The target was acyl carrier protein from Rhodobacterales.

Target sequence: MNKQELIDLSLERLQKFLGREVSEKDLDIGYDSLGADSMDMVVLAFDLEQHLGKPIAPEIFLEHETLRAALEDVIAR

Starting minibinder sequence: SSEEAARRFRKKMRVLFKFLGVYLKAHRKVEELEAEGEEENAEEIAFYKSIMRGIYGRAKSSMPALARMIENSTPDEMERAIEEFEAAEAQ

All structures and outcomes described here were computed, and none was measured in an experiment.

## Design 1: V22L

The binder's Val22, on helix 1, rested against the target's Ser38, Met39 and Val42. Lengthening it to leucine was predicted to be harmful, and the starting design was kept. The mutant could not be placed reliably on the target, perhaps because the site lacked room for a longer side chain.

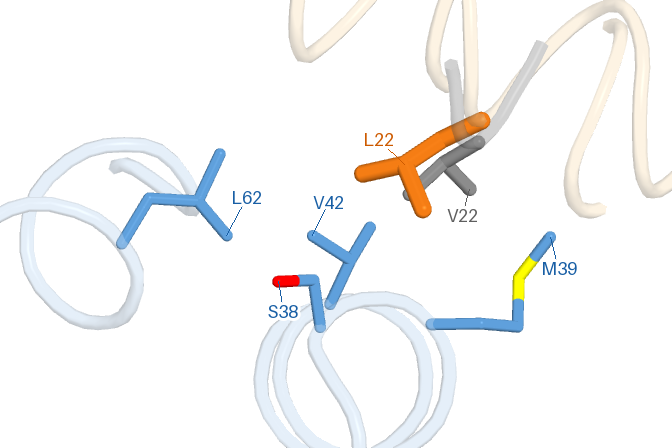
V22L near the target's Ser38, Met39 and Val42, with the old side chain gray, the new one orange and target residues blue. Only one of the repeated predictions is pictured each time, with dashes for its possible hydrogen bonds; a bond that most other predictions lack is treated as absent in the text.

## Design 2: V22Q

The same valine was next exchanged for glutamine. This design also underperformed in silico and was dropped. Its binding mode was uncertain; a longer, polar side chain probably suited the greasy Met39 and Val42 of the target poorly.

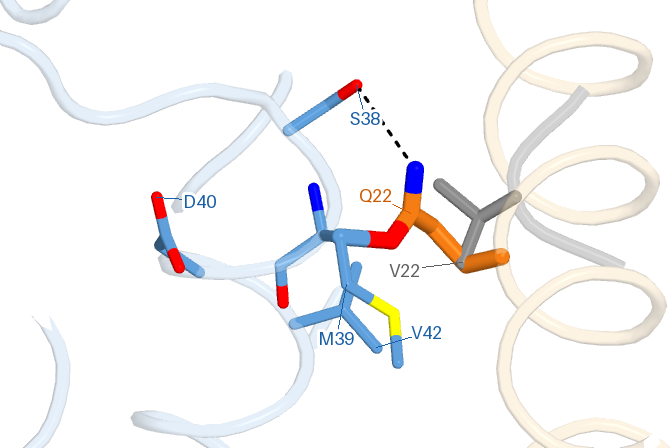
V22Q beside the target's Ser38, Met39, Asp40 and Val42.

## Design 3: K18Y

Tyrosine replaced the binder's Lys18, which lay against the target's Leu62 from helix 1. The mutation was predicted to be harmful and was discarded. No dependable complex emerged, so crowding by the rigid ring was only a possible explanation.

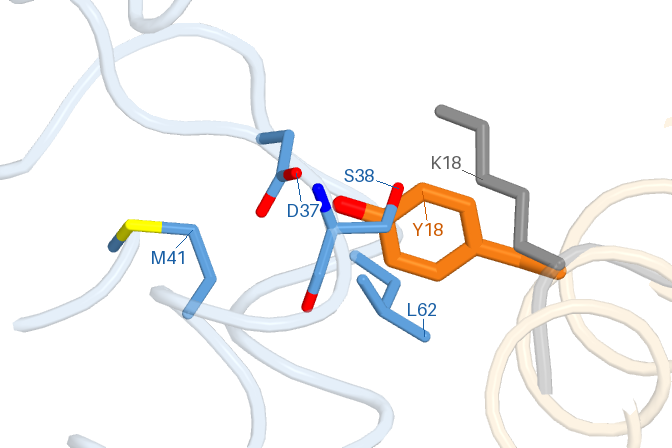
K18Y, overlaid on the earlier design's pose, with the target's Asp37, Ser38, Met41 and Leu62.

## Design 4: F19Y, I55F, R58D

Three binder residues changed together. Phe19, on helix 1, had covered the target's Pro58, Glu59 and Leu62. On helix 2, Ile55 had met the target's Phe46, while Arg58 had touched Ala57 and Pro58 and formed a salt bridge with Glu59.

The combination underperformed the starting design in silico and was abandoned. Its placement was unreliable. Aspartate might have repelled the target's Glu59, but no mutation could be blamed individually.

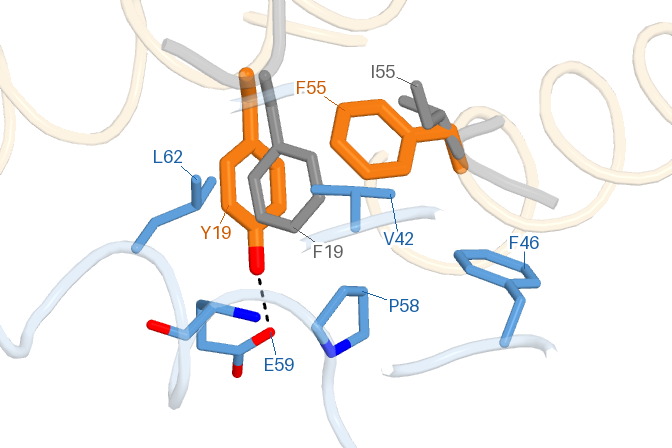
F19Y and I55F with the target's Val42, Phe46, Pro58, Glu59 and Leu62.

## Design 5: A6D

The binder's Ala6, early in helix 1, had no consistent contact with the target. With aspartate there, the design outperformed the start in silico and became the best design so far. Asp6 also stayed clear of the target, so contacts did not explain the gain. Negative charge near a helix's N-terminus can stabilize it, which may have contributed.

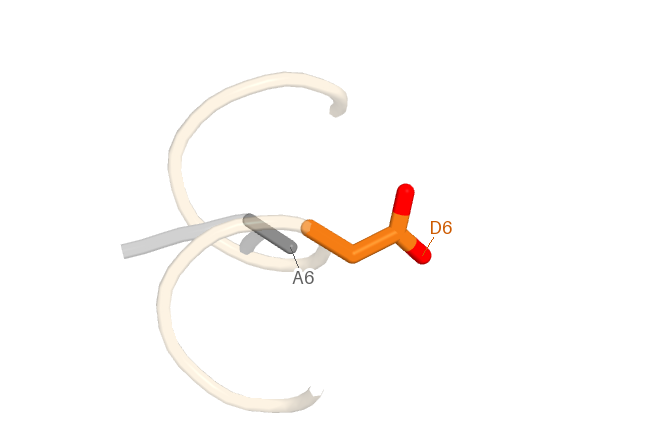
A6D, with no target residue close enough to draw.

## Design 6: K25F, A26F

Phenylalanines replaced two neighbors on binder helix 1. Lys25 had formed a salt bridge with the target's Asp37 and leaned on Met39, which Ala26 only grazed. The pair was predicted to be very harmful and was not kept. The complex became uncertain, possibly through added bulk, though the two effects could not be separated.

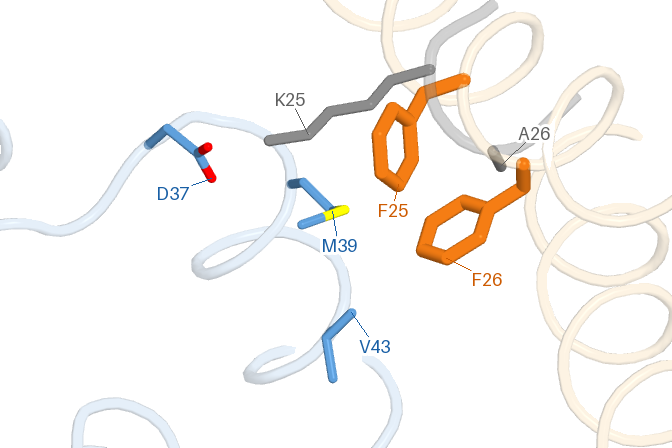
K25F and A26F near the target's Asp37, Met39 and Val43.

## Design 7: R58F

The binder's Arg58, which touched the target's Ala57 and Pro58 and paired with Glu59, was mutated to phenylalanine. Predicted to be helpful, the change entered the best design so far. The ring lay against the target's Pro58 and Glu59, and the binder's Ile51 gained contact with Met39. Aromatic rings pack well on proline, which plausibly outweighed the lost salt bridge.

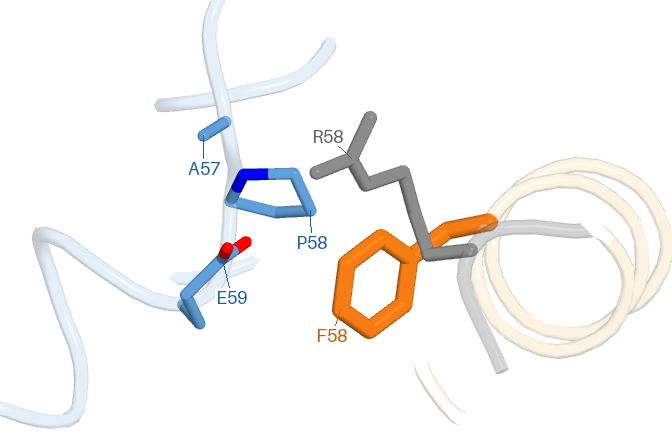
R58F with the target's Ala57, Pro58 and Glu59.

## Design 8: V22L, I51L

Leucine replaced both the binder's Val22, against the target's Ser38, Met39 and Val42, and its Ile51, against Met39 and Val43. In silico, this design underperformed by a wide margin and was set aside. It had no trustworthy placement. V22L had already been unfavorable alone, leaving the share of I51L unknown.

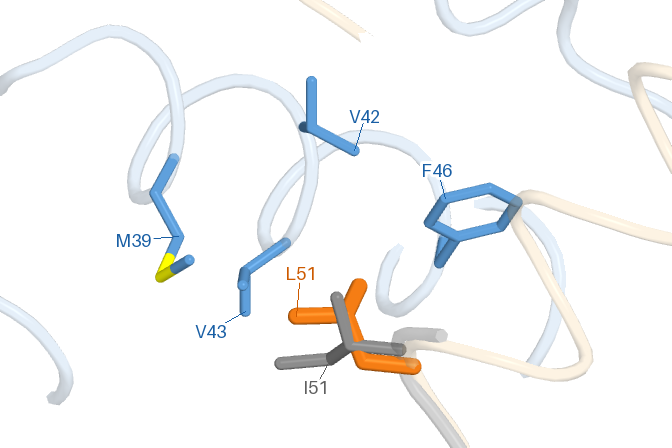
I51L among the target's Met39, Val42, Val43 and Phe46.

## Design 9: R53A

Arg53, on binder helix 2, made no lasting contact with the target and was shortened to alanine. The result outperformed the best design so far in silico and took its place. Ala53 made no such contact either, so the interface offered no explanation; alanine's preference for helices was one possibility.

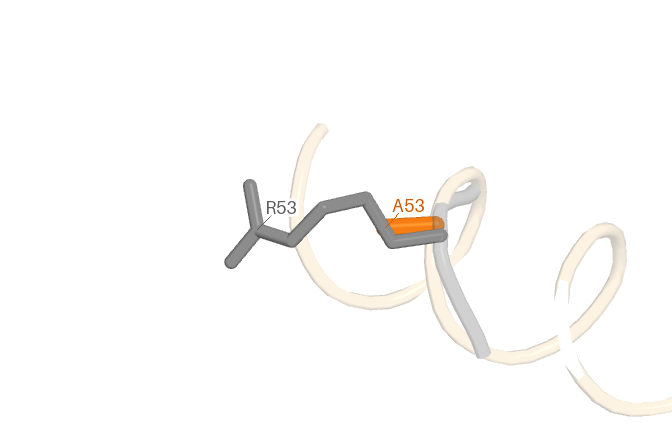
R53A, with no target residue within drawing range.

## Design 10: I55A

The binder's Ile55, then nestled against the target's Val42 and Phe46, was trimmed to alanine. This was predicted to be strongly harmful, and isoleucine stayed. Ala55 made no consistent target contact, and the binder's Phe58 lost Pro58. The binder's Lys11 gained a hydrogen bond to the backbone of the target's Glu63, apparently too little to offset the missing hydrophobic packing.

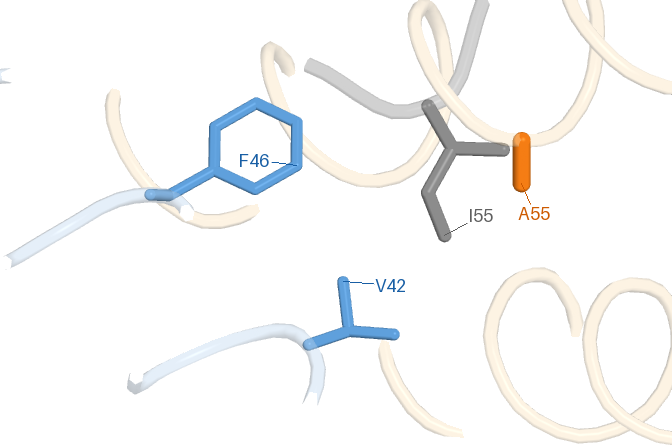
I55A opposite the target's Val42 and Phe46.

## Design 11: I51V

Valine replaced the binder's Ile51, which at this stage touched the target's Val43. The mutation was predicted to be harmless but brought no gain, so it was not adopted. Val51 only brushed the target's Val43 and Phe46, suggesting that close packing mattered less here than at binder position 55.

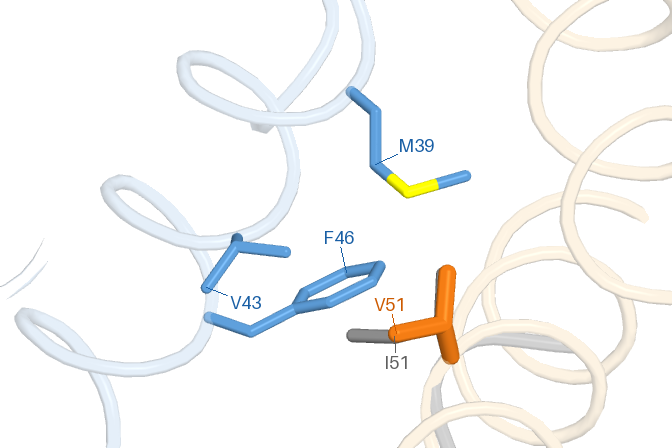
I51V with the target's Met39, Val43 and Phe46.

## Design 12: K18E

The binder's Lys18, resting on the target's Leu62 and hydrogen-bonded to its backbone, became glutamate. The design underperformed heavily in silico and was rejected. Glu18 scarcely reached the target's Ser38 and Leu62, and the hydrogen bond was gone. Negative charge probably sat badly so close to this acidic target.

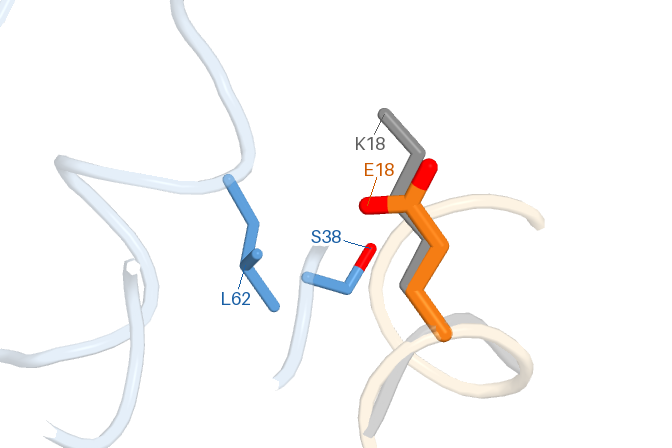
K18E near the target's Ser38 and Leu62.

## Design 13: R8E, G54Y

On binder helix 1, Arg8, which had no regular target contact, became glutamate. On helix 2, Gly54, which just skimmed the target's Phe46, became tyrosine. Together they were predicted to be helpful, and both joined the best design so far.

Glu8 remained away from the target, whereas Tyr54 spread across the target's Val42, Ala45, Phe46 and Pro58 and hydrogen-bonded to the Ile56 backbone. The binder's Phe47 and Ser50 gained contact with Phe46, while its Lys11, Lys18 and Ile55 lost their packing on Glu63, Leu62 and Phe46, respectively. Filling hydrophobic space was a plausible source of the gain, but neither mutation was tried alone.

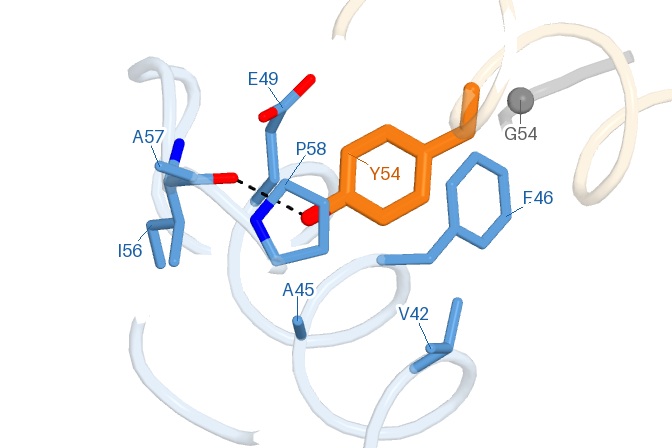
G54Y with the target's Val42, Ala45, Phe46, Ile56 and Pro58.

## Design 14: K25G

Glycine removed the side chain of the binder's Lys25, which had paired with the target's Asp37 and lain along Met39. The design performed about equally in silico, and lysine was retained. Gly25 hardly touched Met39 and made no salt bridge. That bridge therefore seemed dispensable, so its loss alone was unlikely to explain design 6.

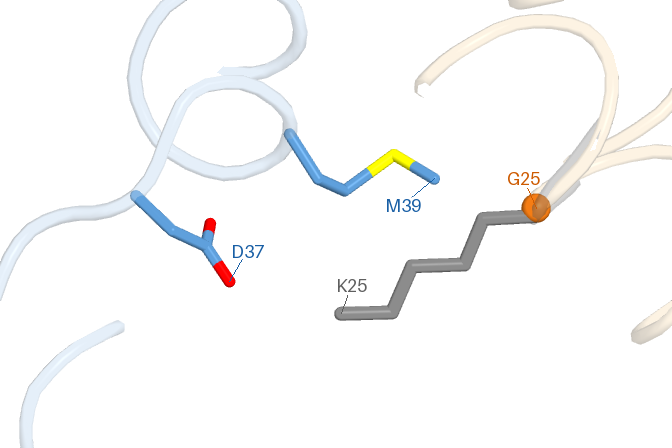
K25G beside the target's Asp37 and Met39.

## Design 15: V22Y

Tyrosine replaced the binder's Val22, still seated on the target's Ser38, Met39 and Val42. The mutation was predicted to be severely harmful and was dropped. As with leucine and glutamine, no convincing complex formed, consistent with a site that had little room beyond valine.

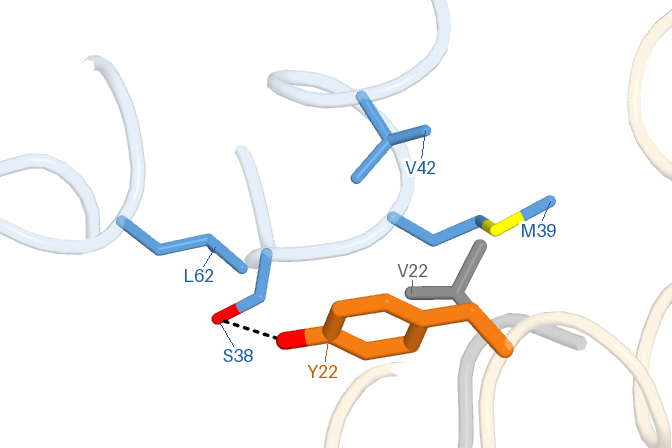
V22Y with the target's Ser38, Met39, Val42 and Leu62.

## Design 16: K18L, F19M, K25R

Three residues of binder helix 1 changed. Lys18 by then only skirted the target's Ser38 and Leu62, Phe19 covered Pro58, Glu59 and Leu62, and Lys25 met Asp37 and Met39. The combination outperformed the best design so far in silico and replaced it.

Leu18 settled against the target's Leu62, Met19 kept phenylalanine's partners, and Arg25 preserved the Asp37 salt bridge and Met39 contact. The binder's Val15 gained packing on Glu59 and Leu62, and its Tyr54 reached Glu49. A closer fit around Leu62 may have helped, though credit belonged only to the set.

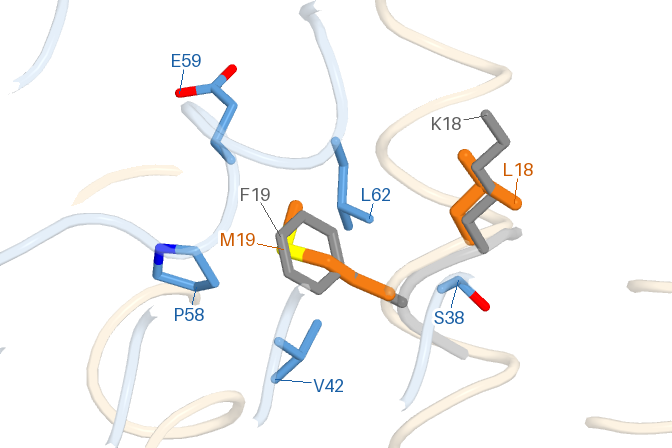
F19M and K18L with the target's Ser38, Val42, Pro58, Glu59 and Leu62.

## Design 17: L18N

The binder's Leu18, against the target's Leu62, was changed to asparagine. This was predicted to be harmless, with no advantage, and leucine stayed. Asn18 made only glancing contact with the target's Ser38 and Leu62, suggesting that leucine's packing was not essential to the preceding gain.

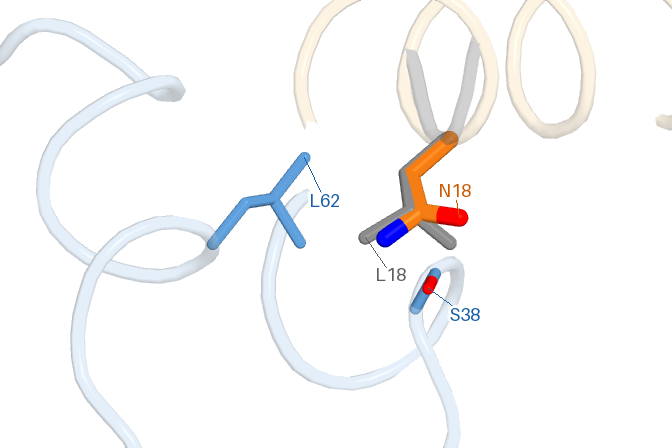
L18N near the target's Ser38 and Leu62.

## What the predictions favored

Design 16 was the best overall, carrying A6D, R8E, K18L, F19M, K25R, R53A, G54Y and R58F. It far outperformed the start in silico, and its interface was predicted with confidence.

Final sequence: SSEEADREFRKKMRVLFLMLGVYLRAHRKVEELEAEGEEENAEEIAFYKSIMAYIYGFAKSSMPALARMIENSTPDEMERAIEEFEAAEAQ

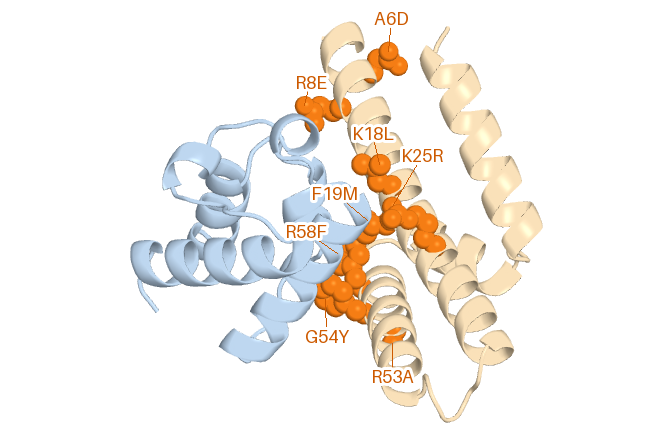
The final complex, with the target pale blue, the binder pale orange and side chains that differ from the start as orange spheres.

The predictions favored covering the target's hydrophobic surface at Met39, Val42, Val43, Phe46, Pro58 and Leu62 with side chains of fitting size. On binder helix 1, that meant compact valine at 22, with nonpolar Val15 and Met19 by the target's Leu62. On helix 2, it meant a substantial hydrophobic residue at 55 and an aromatic ring at 58. The best design also had tyrosine at 54, combining broad packing with a backbone hydrogen bond, and Phe47 and Ile51 over the target's Val43.

Binder positions 18, 25 and 51 were more forgiving, accepting asparagine, glycine and valine, respectively, and the salt bridges to the target's Asp37 and Glu59 appeared optional. The predictions argued against enlarging the binder's Val22, shrinking Ile55 to alanine, placing glutamate or tyrosine at 18, or putting phenylalanines at both 25 and 26.